The surface we are looking at belongs to a PIN domain-containing protein from a Candidatus Woesearchaeota archaeon. It is mostly helical, with a little loop, and it mixes hydrophobic side chains with charged and polar ones. Covering it is a helical minibinder of 94 residues.

Here is the target: MIGVDTNVFLNVLRIDDPPAQRKGSLDFFKFTQQMKIDIAISVITLTELFRKPFSHKSSEEKQKIDAFLHLLNVRPVTISSDAAIEAARLIEECSTHFADALIAASLDFSKVHIFVTRNKLDYKKTNLQVLTPEEFIQNVKLGAIII

And here is the starting binder: HELAEMMRKTIDMVENAKSPEDFKAAAELFLKAVDKYPGEALFLLTPMFSSDDPEQAAKDRALLNIIKGDPRYLKAVSELPPKERKEVEKTVNQ

Modelled complex:
């Protein structure tokens, strides 16, 4: 089971994102399904994905996100008290942004240690093994990561 | 979630397809989803059928060749915003 950041989903959802990033994230999701790799997300990522449909008052946008998460069989993980306390340490000792600290800690405390994101530097000081979508595919193909 | 189940079943039918009839059945299920959820089903088409694996790409192509000529697809794709339409058409015609 691997963690996936909001920005990787947004590459697929946002038609105007850079074409190379969109292709890389599409290839990544297809690769996870072909390889039967389970995807986890923090509940913070659910909040981040669903803000825009509510802001636009668009049931179609909400339905697209719902369908995409269900198609991928994505598992949301909650934030335990221990994860919330670890997030506080990441914020104060590592200068991790508030939302990113909660994402990283919730995944770590749920035994999810591989994390796929476009913004690796945001998670540099966390306990996660942080990769781009392209790096994840390459590392699995080379046998550097065993799923 | 009905749409996700229809799409997941379509993927499974294509992966296991052995005959032209199998691809026609998979296409029919996808096209029923297009009738019911046109924008959402077409949005999911690209992540479902963008494989680099040659064997899977050949099966995806067999499905997409049936879909691209169907009136249900042609109607739904014509109603998409221009950028989304272009992306879907690129996937279907690759």
């Amino acid at each position: 089971m691997i963690g996936v950041d909001t920005n990787v989903f947004l590459n697929v959802l946002r038609i105007d994102d850079p074409p190379a990033q969109r292709k890389g994230s599409l290839d990544f999701f297809k690769f996870t399904q072909q390889m039967k790799i389970d995807i986890a997300i923090s509940v913070i990522t659910l909040t981040e994905l669903f803000r825009k449909p509510f802001s636009h008052k668009s049931s179609e946008e909400k339905q697209k996100i719902d369908a995409f998460l269900h198609l991928l069989n994505v598992r949301p993980v909650t934030i335990s008290s221990d994860a919330a306390i670890e997030a506080a340490r990441l914020i104060e000792e590592c200068s991790t942004h508030f939302a990113d600290a909660l994402i990283a800690a919730s995944l770590d405390f749920s035994k999810v240690h591989i994390f796929v994101t476009r913004n690796k530097l945001d998670y540099k000081k966390t306990n996660l093994q942080v990769l781009t979508p392209e790096e994840f595919i390459q590392n699995v193909k080379l046998g550097a990561i065993i799923i | 979630h009905e749409l996700a189940e229809m799409m997941r079943k379509t993927i499974d039918m294509v992966e296991n397809a052995k005959s032209p009839e199998d691809f026609k059945a998979a296409a029919e299920l996808f096209l029923k989803a297009v009738d019911k959820y046109p924008g959402e089903a077409l949005f999911l088409l690209t992540p479902m059928f963008s494989s680099d694996d040659p064997e899977q790409a050949a099966k995806d192509r067999a499905l997409l060749n049936i879909i691209k000529g169907d009136p249900r697809y042609l109607k739904a794709v014509s109603e998409l915003p221009p950028k989304e339409r272009k992306e879907v058409e690129k996937t279907v015609n690759q």

Every structure here is generated by a model, and every effect on binding is predicted from those structures, not measured. Each candidate is compared with the reference, the best design up to that point. Edits always refer to the binder.

We begin with L44Y+K83A, and the verdict is greatly reduced predicted binding. In the reference, L44 on helix 3 lies against the target's A67 and F68, while K83 on helix 6 forms a salt bridge with the target's D16. The candidate has no reliable pose. A bulky tyrosine could crowd the first site, and alanine cannot make the bridge, but we cannot separate these effects.

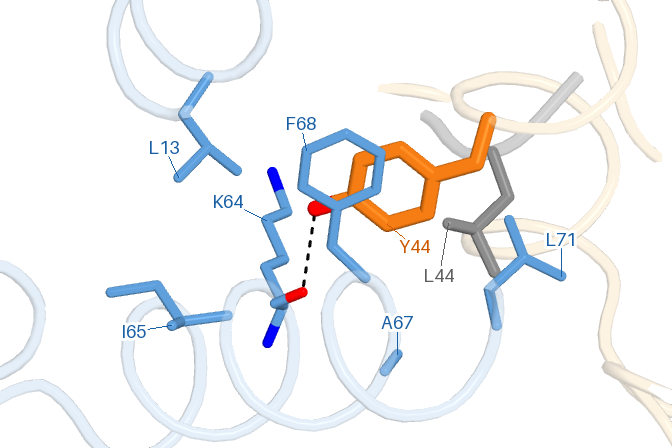
L44Y near target A67, F68 and L71, with the old side chain gray, the new one orange and target residues blue. Here and below, any dashes link polar atoms that lie close in one sampled model; the text goes by what most predictions agree on, which may be fewer bonds.

F43Y+E87I is classified as strongly affinity-reducing in the model. F43, on helix 3, normally nestles among the target's V12, L13, K64 and F68. E87, on helix 6, touches target I15 and pairs with target R22. We have added a hydroxyl at a greasy site and removed a charge partner, and the model cannot place the binder with confidence.

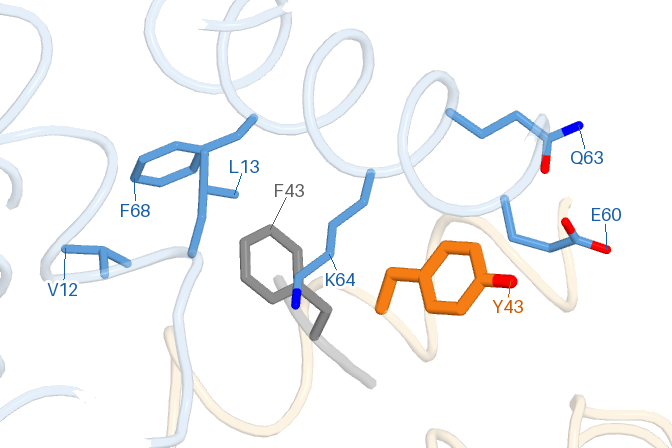
F43Y among target V12, L13, K64 and F68.

Now take F43Y alone. In silico, its affinity falls far below the reference, again without a dependable pose. So one hydroxyl is enough, perhaps because it finds neither room nor a hydrogen-bond partner among those hydrophobic neighbors. The cost of E87I remains unknown.

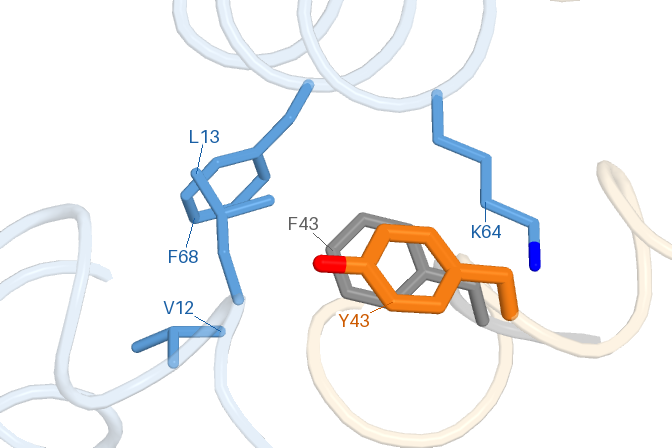
F43Y with target V12, L13, K64 and F68.

For R8K+E40S, the call on predicted binding is favorable. On helix 1, R8 donates a hydrogen bond to the backbone of target H70. Lysine keeps that bond, reaches target L71 and adds a hydrogen bond to target N73. In the loop, E40 rests against the target's Q63 and K64, whereas serine touches Q63 and hydrogen-bonds to it. The binder's H1 loses a contact with target D66. The new polar bonds plausibly help, though neither edit can claim the credit alone. Both go forward in the new reference.

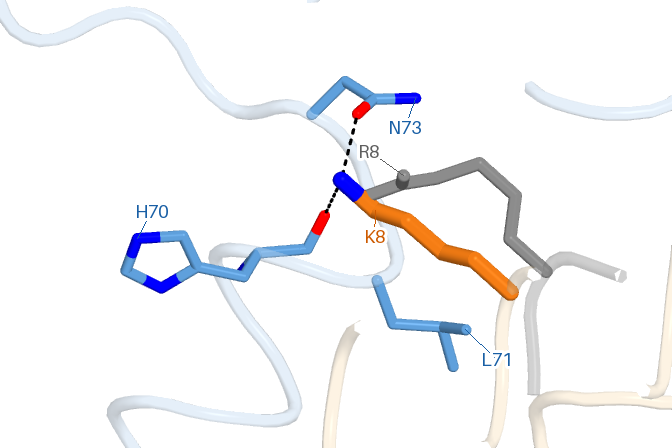
R8K beside target H70, L71 and N73.

The verdict on H1N is essentially unchanged predicted binding. The binder's terminal histidine hydrogen-bonds to the target's D66 and H70. Asparagine keeps the D66 bond and lies against A67 and H70, while the binder's S40 lets go of target Q63. Either polar side chain seems able to serve here, and the reference stays as it is.

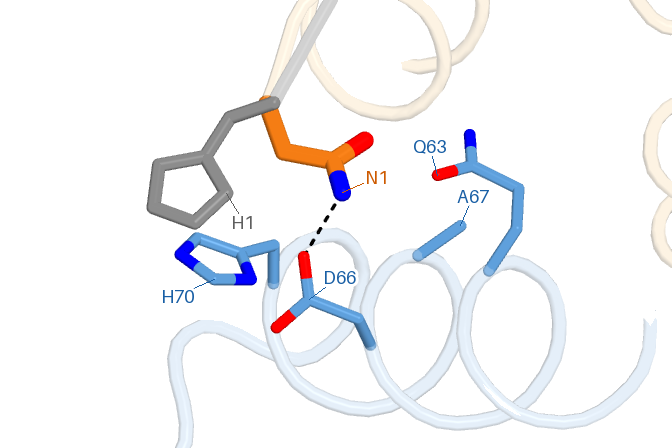
H1N near target D66, A67 and H70.

L3F+D53N comes out as strongly affinity-reducing in the prediction. L3, on helix 1, contacts the target's Q63 and A67, and phenylalanine retains only A67. Loop residue D53 just grazes target Q34, and asparagine finds no lasting partner. Elsewhere, the binder's K8, T46 and P47 lose contacts with target L71, L26 and F68, respectively. The ring may shift how the binder sits, but D53N could contribute too.

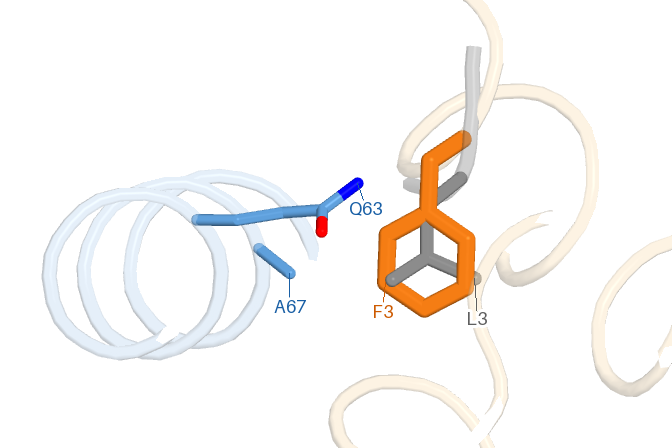
L3F beside target Q63 and A67.

With D52Y+K83W, computed affinity drops far below the reference. D52, in a loop, only brushes the target's Q34 and K141, while K83 leans on target I15 and bridges to D16. With aromatic rings at both positions, no convincing pose emerges. Tryptophan cannot supply the positive charge, which is one possible cause.

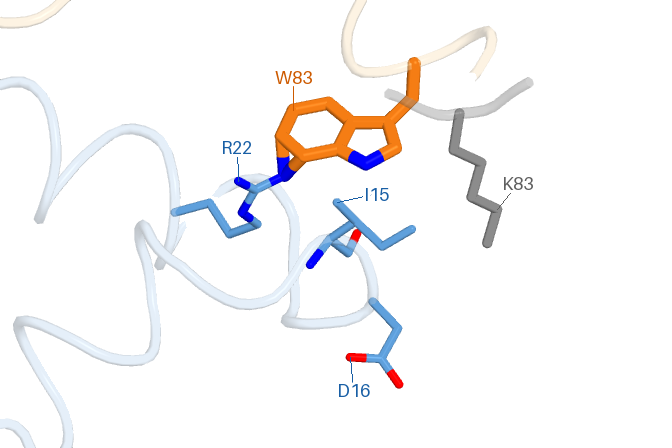
K83W near target I15, D16 and R22.

For F43L, the predicted effect on binding is very unfavorable. Leucine is still hydrophobic, yet the arrangement that seats F43 among target V12, L13, K64 and F68 gives way to an uncertain pose. Taken with the tyrosine result, this suggests that the site is sensitive to the particular shape of phenylalanine.

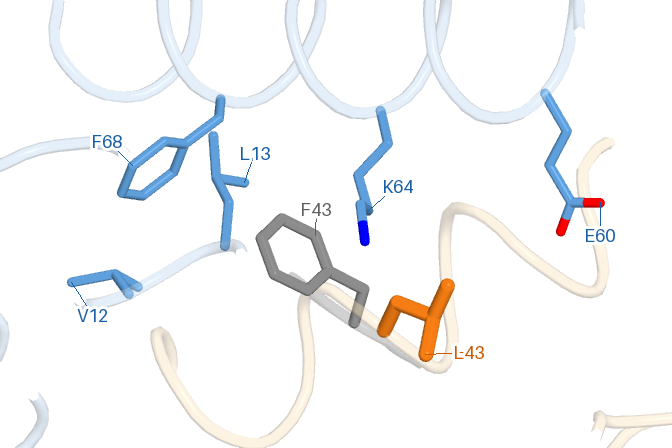
F43L among target V12, L13, K64 and F68.

The verdict on G39N+F43L is sharply reduced predicted binding. G39 sits in a loop, at the fringe of the target's E60 and K64. Giving it a polar side chain does not restore a trustworthy pose. Since F43L does this much alone, we learn little about position 39.

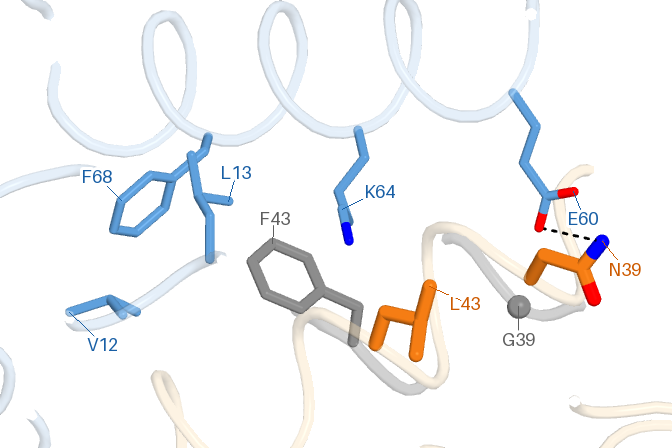
F43L and G39N near target L13, E60, K64 and F68.

The model classes K8V+D53A as affinity-reducing. Valine is short and has no side-chain donor, so the lysine's hydrogen bonds to target H70 and N73 disappear, along with most of its contact with L71. Position 53 stays marginal either way, and the contacts of the binder's H1 and S40 reshuffle. Losing the lysine is the likelier cause, although it is not isolated.

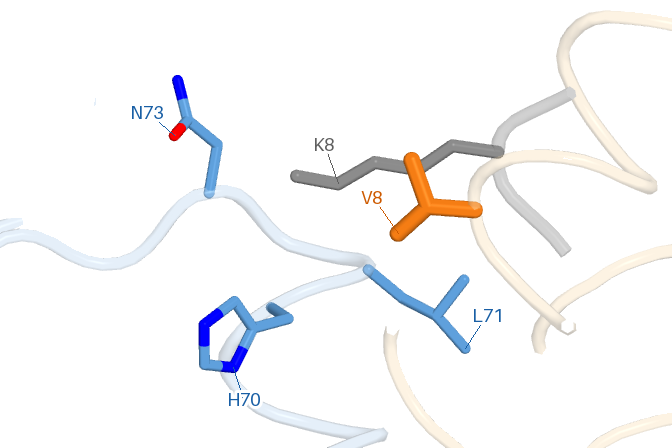
K8V beside target H70, L71 and N73.

In silico, K83H binds less well than the reference. Histidine still touches target I15, but it is shorter and mostly uncharged, and the salt bridge to D16 goes. The binder's F43 and M48 also slip away from target F68 and L71. A new bridge from binder E84 to target K64 apparently does not compensate. This single edit supports keeping a positive charge opposite D16.

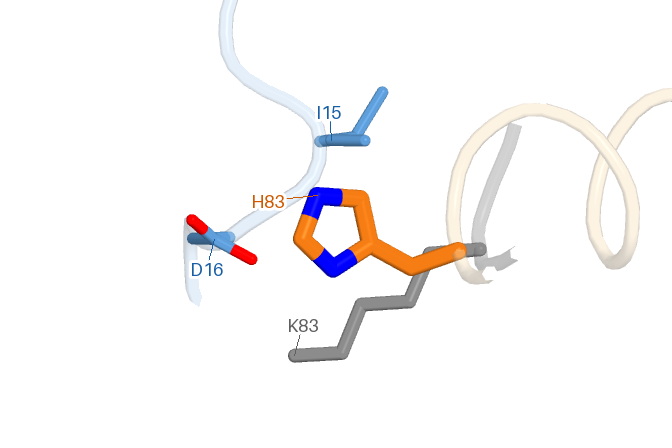
K83H next to target I15 and D16.

The computed call on E84D is unfavorable. E84, on helix 6, rests against target I15. Aspartate has the same charge but is one methylene shorter, and it hardly reaches. So the length of the side chain probably matters here.

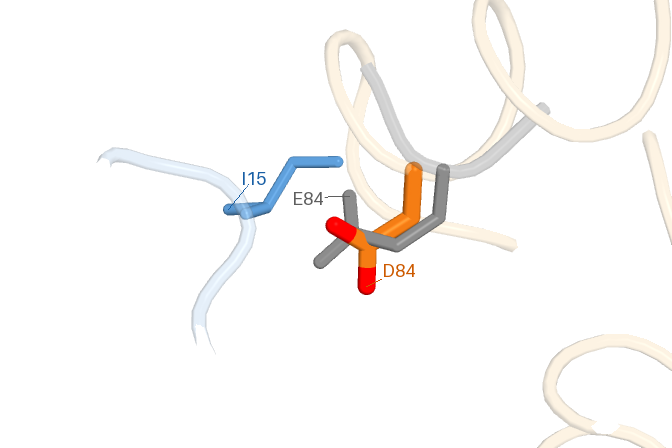
E84D next to target I15.

The verdict on F43S+M48A is reduced predicted binding. Serine keeps only target K64 from the phenylalanine's neighbors, and alanine, also on helix 3, nearly loses the methionine's contact with target L71. The binder's K8 gives up its H70 bond and L71 contact, while its I11 picks up L71. Lost hydrophobic contact is a reasonable explanation. Notice, though, that this candidate keeps a pose and suffers less than F43L or F43Y, and the contacts do not tell us why.

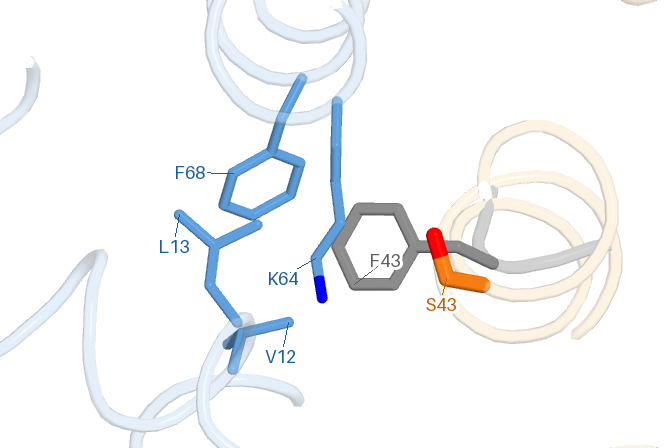
F43S among target V12, L13, K64 and F68.

L3V is classified as affinity-reducing in the model. The shorter, branched valine loses target Q63 and scarcely meets A67. The binder's Y37 and S40 also lose contacts with Q63, and its D52 comes close to the like-charged target D27. Valine may simply lack the reach for this position.

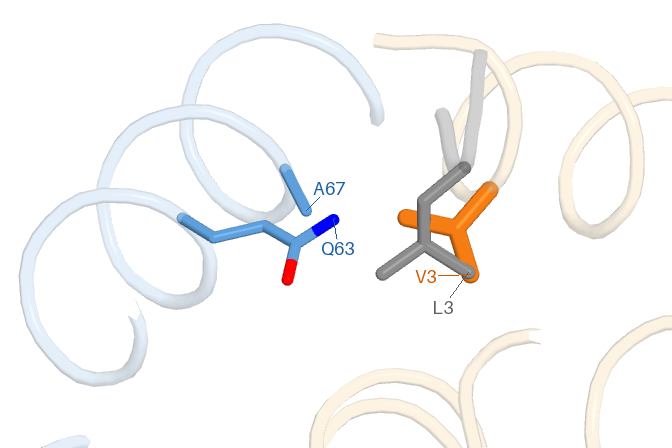
L3V beside target Q63 and A67.

For L44V+E84I, modelled affinity declines steeply against the reference. Both edits introduce beta-branched side chains, which helices tend to disfavor, at positions that touch the target: L44 at A67 and F68, and E84 at I15. The model settles on no credible pose, and either edit could be responsible.

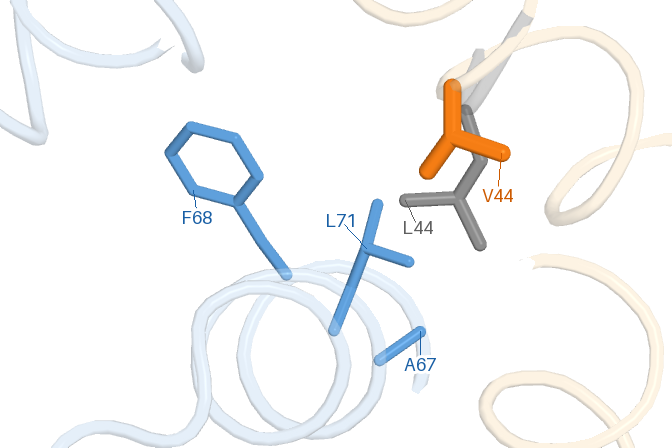
L44V near target A67, F68 and L71.

For L3Q, the call on predicted binding is strongly favorable. Glutamine keeps target A67 and gives up Q63, as do the binder's Y37 and S40. Meanwhile, the binder's H1 gains A67, and its M7 settles against target A67 and L71. Phenylalanine and valine also lose Q63, so that loss cannot explain the gain. Perhaps a slender, flexible, polar side chain lets helix 1 seat itself better. L3Q joins R8K+E40S in the new reference.

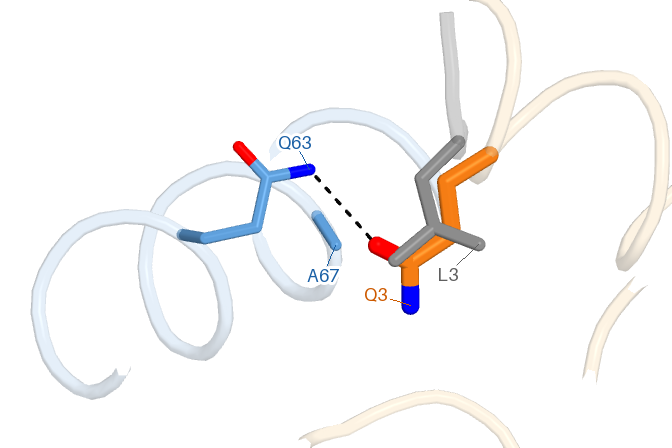
L3Q beside target Q63 and A67.

The verdict on E87Y is greatly reduced predicted binding. Glutamate lies along target I15 and forms a salt bridge with R22. Tyrosine is bulkier and neutral, and the candidate has no well-defined pose. The lost charge pair is a plausible cause, though crowding could matter as well.

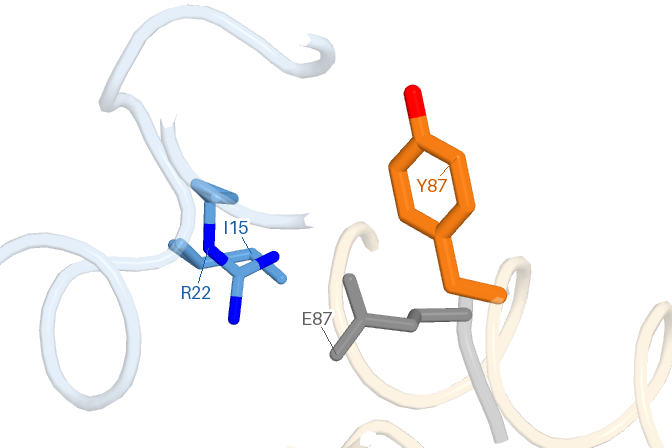
E87Y near target I15 and R22, with the variant laid onto the earlier design's pose.

That leaves L3Q+R8K+E40S as the best design overall. It is predicted to bind far better than the start, and its interface is modelled with confidence.

Here is its sequence: HEQAEMMKKTIDMVENAKSPEDFKAAAELFLKAVDKYPGSALFLLTPMFSSDDPEQAAKDRALLNIIKGDPRYLKAVSELPPKERKEVEKTVNQ

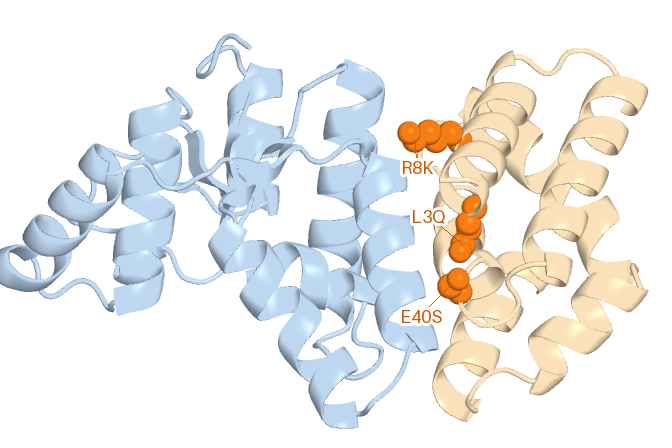
The final complex, with the target pale blue, the binder pale orange and the side chains that differ from the start as orange spheres.

So what does this target want from a binder? On helix 3, the predictions favor phenylalanine at 43, against the target's L13 and K64 in the final model. They also favor keeping leucine at 44, against target K64, A67 and F68, although that position is only ever edited alongside another.

On helix 6, they favor long, charged side chains that lie around target I15 and reach opposite charges: K83 to the target's D16, E84 to its K64 and E87 to its R22.

On helix 1, they favor glutamine at 3, with M7 resting on target A67 and L71. They also favor lysine at 8, bonding to the target's H70 backbone and N73, with the caveat that it arrives together with serine at 40. Position 1 accepts histidine or asparagine opposite target D66.

What the predictions advise against is replacing F43, even with a close relative, removing the charge at 83 or 87, shortening E84, or putting valine at 3. Every candidate that introduces a large aromatic side chain at this interface also fares much worse in the model, though several of those carry a second edit.